Interviewer: A lone phenylalanine sits among the leucines and polar side chains of a mostly helical site on our target, the flagellar protein FliJ from Chloroflexota. The target's sequence is: MPPKFSLQSVLDVRRGRVELLEIELGRLMTARQEMEMRLLSLQEFQRDLLEQLKDAQLGEIDLSKIGLIRLNLWQVNTYMENVSLELARLTREAGEKRLELVQAKQSEETLEILKQKRHEAYQAEQAQIEARAQDDLYIARAFRNQQQGA

The starting design, a 91-residue minibinder, is: MIEKLIKKAKKDFEKFIKDFKNAKTLEEFEKYKKKATKKMFEIFLEMYILLKSGGNSDEFGDDYEEVAEEEFEVFKAMLKILQEKFEPEEE

Predicted starting complex, target first:
């Protein structure tokens, strides 16, 4: 019966940390993707508003419409700045979390490898013990046969 | 769903006009103006995001244009109320 791995509780903690970091990184990556899509939408909206502004200045000018378009352009710029700041924050946090995850995975993998090596060493020792017992039985049986033939 | 966003937008637009009419000072009106313009823009942005995620540009285009026309009417009402309540009459 194989012995329990003496560092199993440490391995369990390291496995838990990897899982937690993977979940956190996934949340950050999803949030970052949403902000990237929002920024792209704002950029497209900005281009549309700029085209509307150019068209509104052709022919008879409606100052109320130009005023609304300019207000919306100001809002687009403000939101793009806010989204860009949030995107930078999420990018930094995801990068930090990814580094933590790599380190946690390396730490966990080191113990996984140690556990596997100890399991393999145990199996090899059990096979050697069985082979030696078979050899001893054979030698003892051969020795007794030699003595009795006598 | 886009229908829920349009229903909410129309309700919000009606509220904005009511707020503009109820403003008693220029300072109060400017606070309502800031709130309304920010919220109207957030609605447009949300509609734009739904367009990109839904992939149905023909239906979205008509709905988007309808909301844009209503936003313009709210903006015109705001300017009219500002002129009538808070700006001196032209001499």
């Amino acid at each position: 019966m194989p012995p329990k791995f003496s560092l199993q509780s440490v391995l369990d903690v390291r496995r838990g940390r990897v899982e937690l970091l993977e979940i956190e990184l996934g949340r950050l990556m999803t949030a970052r993707q949403e902000m990237e899509m929002r920024l792209l939408s704002l950029q497209e909206f900005q281009r549309d508003l700029l085209e509307q502004l150019k068209d509104a200045q052709l022919g008879e000018i409606d100052l109320s419409k130009i005023g609304l378009i300019r207000l919306n352009l100001w809002q687009v710029n403000t939101y793009m700045e806010n989204v860009s700041l949030e995107l930078a924050r999420l990018t930094r946090e995801a990068g930090e979390k990814r580094l933590e995850l790599v380190q946690a995975k390396q730490s966990e993998e080191t113990l996984e490898i140690l556990k596997q090596k100890r399991h393999e060493a145990y199996q090899a020792e059990q096979a050697q013990i069985e082979a030696r017992a078979q050899d001893d039985l054979y030698i003892a049986r051969a020795f007794r046969n030699q003595q009795q033939g006598a | 769903m886009i229908e829920k966003l349009i229903k909410k937008a129309k309700k919000d637009f009606e509220k904005f006009i009511k707020d503009f009419k109820n403003a008693k000072t220029l300072e109060e009106f400017e606070k309502y103006k800031k709130k309304a313009t920010k919220k109207m823009f957030e609605i447009f942005l949300e509609m734009y995001i739904l367009l990109k995620s839904g992939g149905n540009s023909d239906e979205f285009g008509d709905d988007y244009e309808e909301v844009a026309e209503e936003e313009f009417e709210v903006f015109k009402a705001m300017l009219k109320i500002l002129q009538e309540k808070f700006e001196p009459e032209e001499e």

What kind of evidence do we have?

Designer: Every structure and every effect on binding here is a model's prediction, with nothing measured in an assay. The starting design has no reliably modelled placement on the target.

Interviewer: True or false: Y64R, in the binder's third helix, is predicted to weaken binding.

Designer: True, it comes out weaker. An aromatic ring gives way to a flexible, positively charged side chain. Neither version docks convincingly, so contacts cannot explain the difference. The starting design stays.

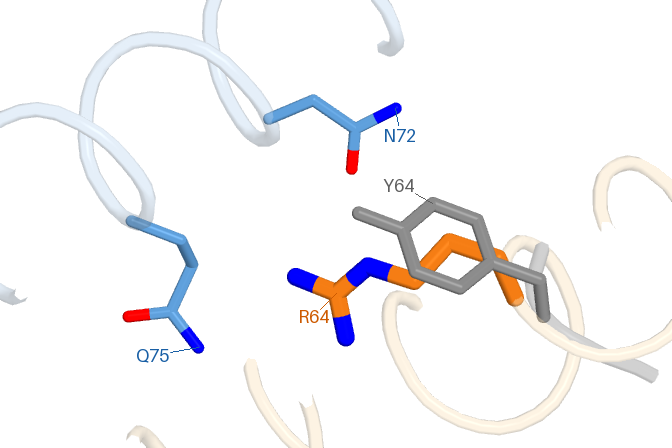
Y64R near target N72 and Q75, with the old binder laid onto the new pose, the old side chain gray, the new one orange and target residues blue. Only one of the repeated predictions is pictured each time, with dashes for its possible hydrogen bonds; the description keeps to bonds found in a majority of the models.

Interviewer: Could K76Q, on the same helix, weaken the interaction?

Designer: Yes, it likely does. Glutamine can still hydrogen-bond but lacks lysine's positive charge. That charge may matter, though with the placement still uncertain I cannot name a partner for it. The edit is dropped.

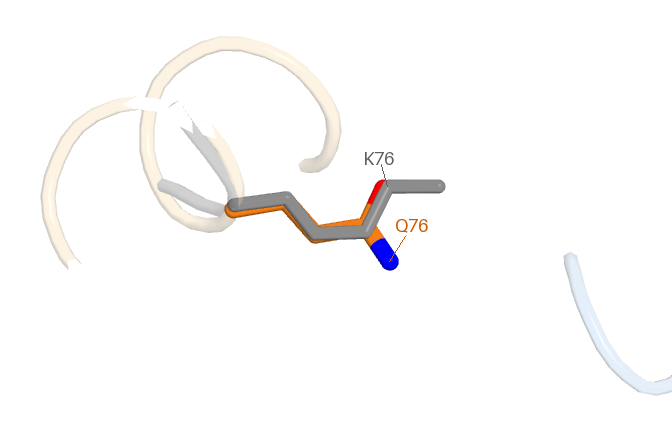
K76Q, with the old binder laid onto the new pose and no target residue close enough to draw.

Interviewer: Tag the L79M variant, also in the third helix: better, worse or tie?

Designer: A predicted tie. Methionine is a more flexible hydrophobic side chain of similar size to leucine, and the binder still has no settled position. We keep the starting design.

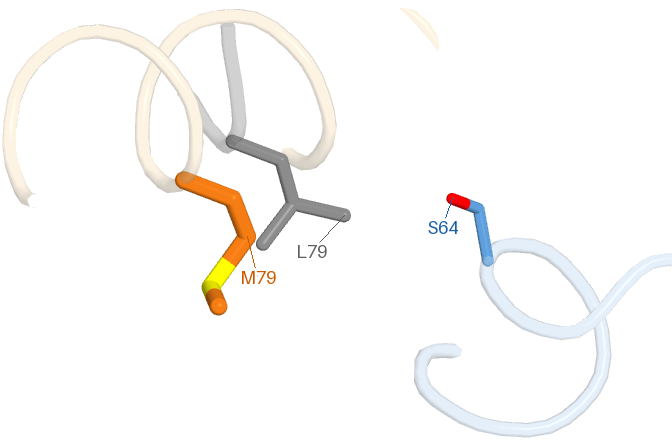
L79M beside target S64.

Interviewer: Is predicted binding worse or better with K76R?

Designer: Better. The binder now docks with confidence, and its R76 forms a salt bridge with D62, in a target loop, and a hydrogen bond to target S64. Lysine is positive too, so charge alone seems insufficient. Arginine's longer reach and broad hydrogen-bonding tip may secure what neither lysine nor glutamine does. This becomes the best design so far.

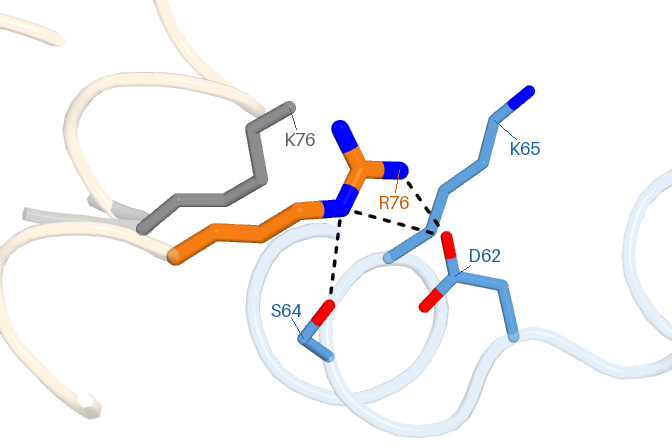
K76R with target D62, S64 and K65.

Interviewer: True or false: adding A68R, in the third helix, lowers predicted affinity.

Designer: False, it is predicted to rise greatly. The alanine makes no lasting contact, whereas arginine hydrogen-bonds to target Q52 and N72, plausibly tying together two separate stretches of the site. Elsewhere, binder F44 settles against target L49 and binder E69 gains a salt bridge with target K65, while binder I49 leaves target S41. The best design so far now carries K76R and A68R.

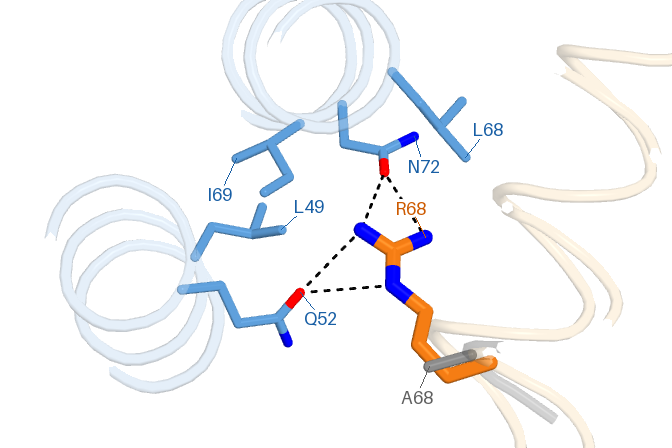
A68R among target L49, Q52, L68, I69 and N72.

Interviewer: Could R68H weaken the interaction?

Designer: Yes, it likely weakens it severely. Where arginine links target Q52 and N72, the histidine variant cannot be placed reliably at all. Histidine can hydrogen-bond, but it is probably too short and rigid to span those amides. Arginine stays.

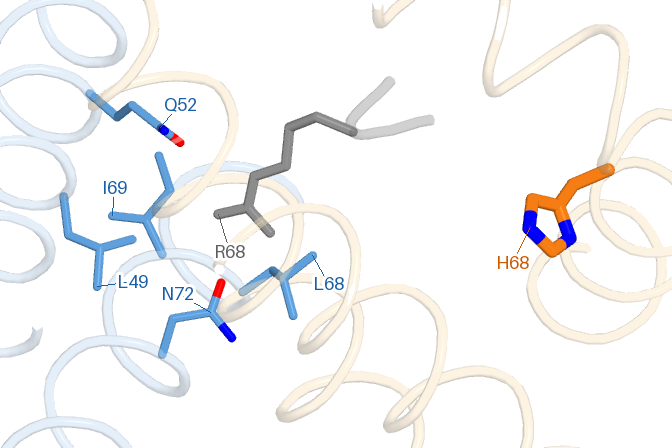
R68H among target L49, Q52, L68, I69 and N72, with the variant laid onto the earlier design's pose.

Interviewer: Tag the variant combining F41Q, in the second helix, with R68T: better, worse or tie?

Designer: Worse, by a wide predicted margin, and the docking becomes uncertain again. Binder F41 normally nestles among target F45, that lone phenylalanine, and N72, Q75, V76 and Y79. Glutamine seems a poor filler for this largely hydrophobic patch, and threonine lacks the reach of binder R68. Either edit could be responsible, and neither is kept.

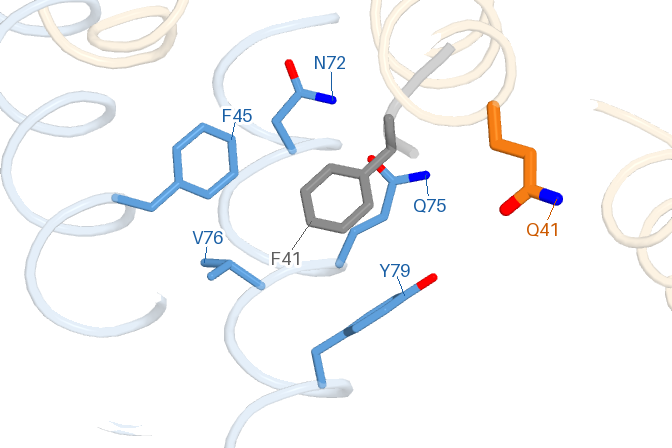
F41Q with target F45, N72, Q75, V76 and Y79, the variant laid onto the earlier design's pose.

Interviewer: Is modelled binding worse or better with F44A and Y48F together, both in the second helix?

Designer: Better. Shrinking binder F44 to alanine keeps its contact with target F45 and gives up target L49. Binder F48 lies against target E44, F45 and D48 as the tyrosine does, minus the hydrogen bond to the backbone of target E44. Binder I49 also returns to target S41, and binder Y64 gains a hydrogen bond to target Q52. Less bulk may let the helices seat more comfortably, but I cannot credit either edit alone. Both join the best design so far.

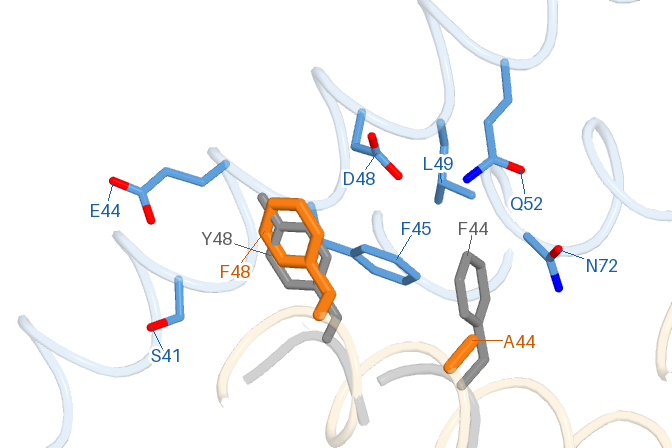
F44A and Y48F with target S41, E44, F45, D48, L49, Q52 and N72.

Interviewer: True or false: E42F in the second helix plus F72T in the third makes a weaker predicted binder.

Designer: False; computed binding barely shifts. Binder position 42 trades a hydrogen bond to target Y79 for ring packing against it. Binder F72 covers target K65, L68 and I69, while threonine reaches only K65. Binder M40 also loses target L68, and binder L79 loses target S64. The edits might offset each other, or both might matter little. Neither is carried forward.

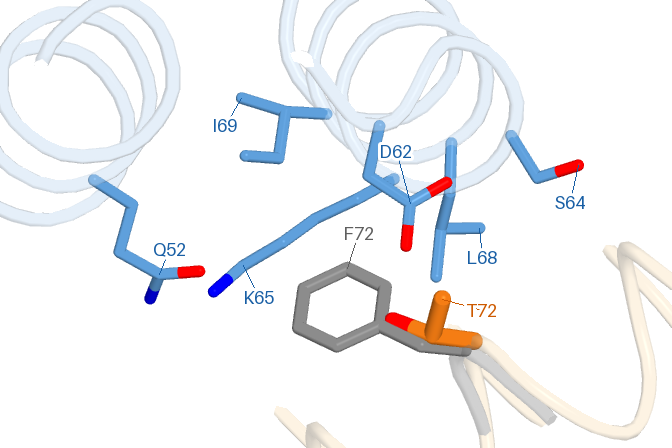
F72T with target Q52, D62, S64, K65, L68 and I69.

Interviewer: Could K52F, in the second helix, weaken the interaction?

Designer: Unlikely; it should stay similar. The lysine only grazes target E44, and phenylalanine rests against it more fully. A ring beside a charged residue at the edge of the site probably gains little. Lysine stays.

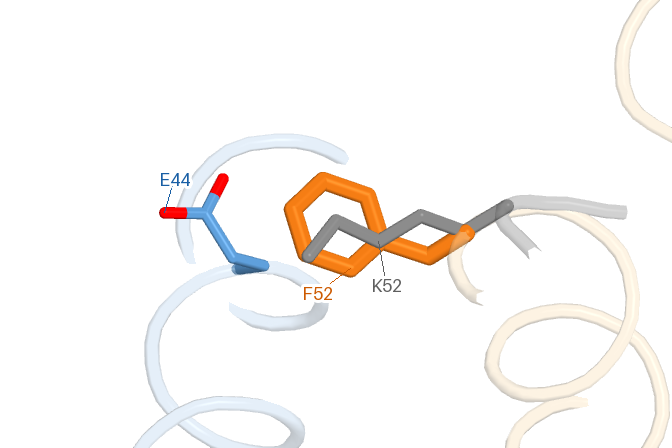
K52F beside target E44.

Interviewer: Tag the R68Y variant: better, worse or tie?

Designer: Worse, in the prediction. Tyrosine hydrogen-bonds to target Q52 and leans against it, but the link to target N72 is gone. Binder Y64 also loses its bond to target Q52, and binder R76 its packing against target S64. Tyrosine seems long enough to do part of the job, yet of the residues tried here only arginine is seen holding both amides. We keep it.

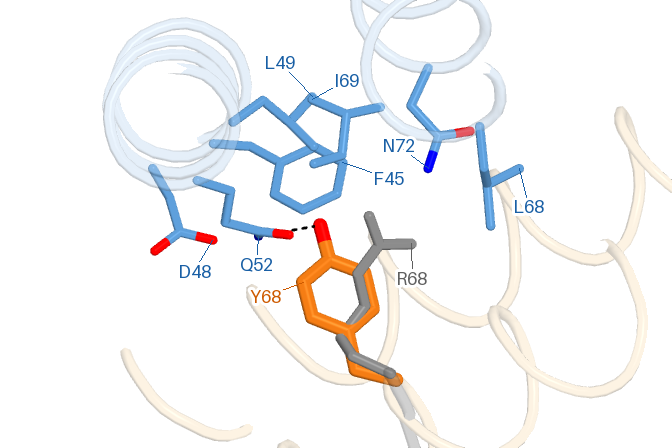
R68Y among target F45, D48, L49, Q52, L68, I69 and N72.

Interviewer: Is predicted binding worse or better with K38E, in the second helix?

Designer: Neither; it is about unchanged. The lysine brushes target Q75 and Y79, and glutamate brushes only Q75. Binder M40 slips off target L68 as well. Reversing the charge probably matters little because this position is peripheral and its target neighbors are neutral. The edit is left out.

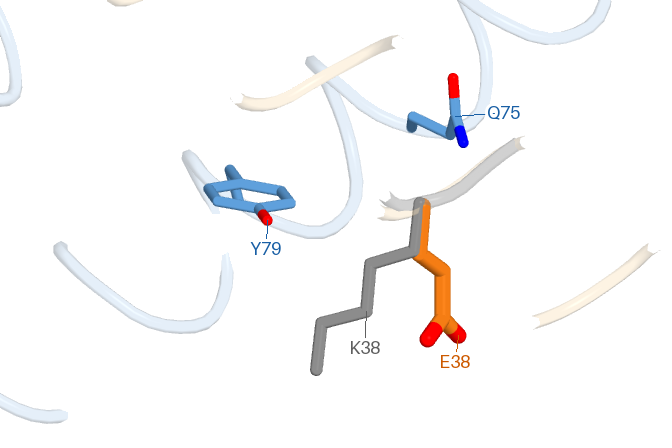
K38E near target Q75 and Y79.

Interviewer: True or false: E46G in the second helix, with F75Y in the third, reduces predicted affinity.

Designer: False; it hardly moves. Binder position 46 has no persistent target contact with either residue. Binder Y75 lies over target G67 and L68 just as the phenylalanine does. Glycine has no side chain, so it leaves a flat spot that either ring can plausibly cover. The best design so far stands.

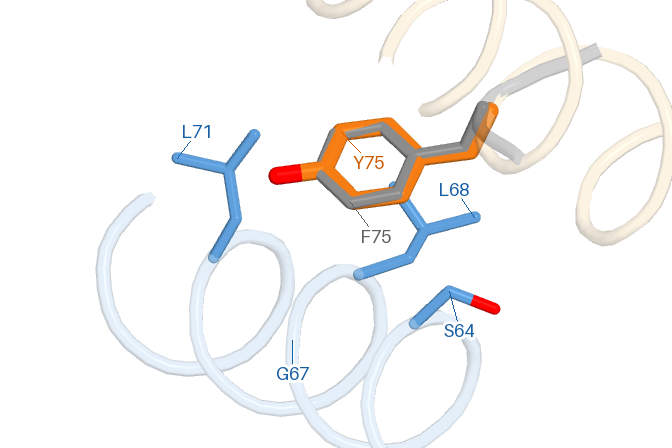
F75Y with target S64, G67, L68 and L71.

Interviewer: Could A44E together with F75L weaken the interaction?

Designer: Yes, and the predicted loss is large. Binder E44 still touches target F45 and even adds a hydrogen bond to target N72. Binder L75, however, meets target S64 instead of G67 and L68. The backbone hydrogen bond between binder T37 and target Q75 goes, as do the contact of binder M40 with target L68 and the bond from binder Y64 to target D48. Burying a charge beside an aromatic ring may be costly, and so may uncovering the glycine, but this variant cannot separate them. Both edits are dropped.

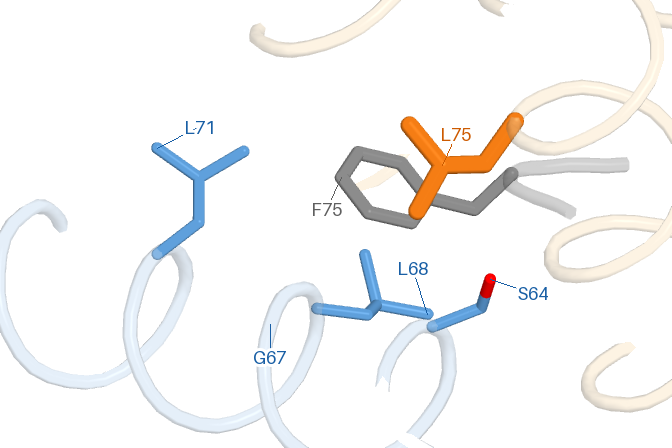
F75L with target S64, G67, L68 and L71.

Interviewer: Tag F72T on its own: better, worse or tie?

Designer: A computed tie. Threonine again keeps target K65 and gives up L68 and I69, and again binder M40 and L79 lose their contacts. So the earlier tie needs no compensation from E42F. The ring at binder position 72 appears dispensable despite all it touches, though the contacts don't say why. With nothing gained, phenylalanine stays.

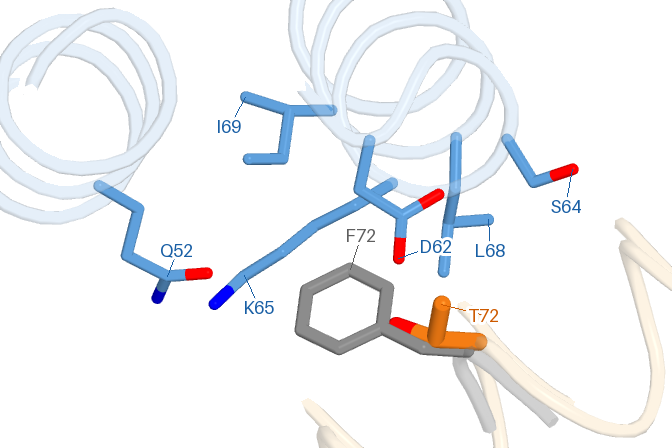
F72T alone, with target Q52, D62, S64, K65, L68 and I69.

Interviewer: Is modelled binding worse or better with I81L, in the third helix?

Designer: Neither; it is essentially the same. These are hydrophobic side chains of equal size, and neither makes steady contact with the target. Isoleucine stays.

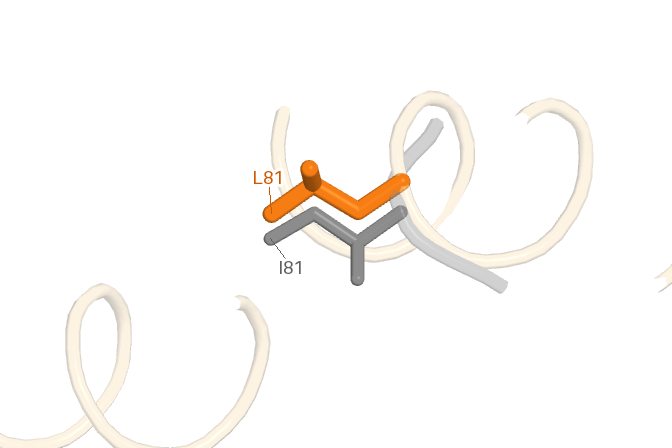
I81L, with no target residue close enough to draw.

Interviewer: Which design is best overall?

Designer: The one carrying F44A, Y48F, A68R and K76R. It has a confidently modelled interface and is predicted to bind far better than the start. Its sequence is: MIEKLIKKAKKDFEKFIKDFKNAKTLEEFEKYKKKATKKMFEIALEMFILLKSGGNSDEFGDDYEEVREEEFEVFRAMLKILQEKFEPEEE

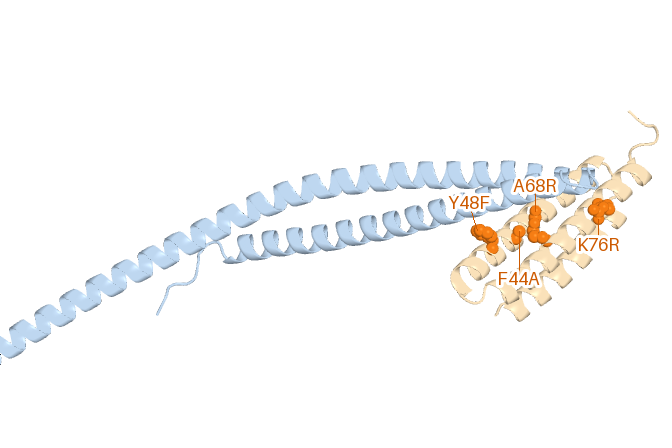
The whole final complex, with the target pale blue, the binder pale orange and side chains that differ from the start as orange spheres.

Interviewer: What does this target want from a binder?

Designer: The predictions most clearly favor two arginines on the binder's third helix: R68 spanning target Q52 and N72, and R76 pairing with target D62 beside S64. Around them, binder Y64 hydrogen-bonds to target D48 and Q52, and binder E69 pairs with target K65.

They also favor hydrophobic cover for target F45, supplied by binder F41, A44, L45 and F48, and an aromatic ring at binder position 75 over target G67 and L68. The support for a ring at 41, a small residue at 44, phenylalanine at 48 and a ring at 75 is less direct, since it comes from paired edits. Binder positions 38, 42, 46, 52, 72 and 81 appear to tolerate the changes tried.

The predictions argue against histidine, tyrosine or alanine at binder position 68, lysine or glutamine at 76, and the pairs F41Q with R68T and A44E with F75L. Extra contact alone earns little here. What they favor is long polar side chains that reach specific partners, alongside a snug hydrophobic fit around the target's F45.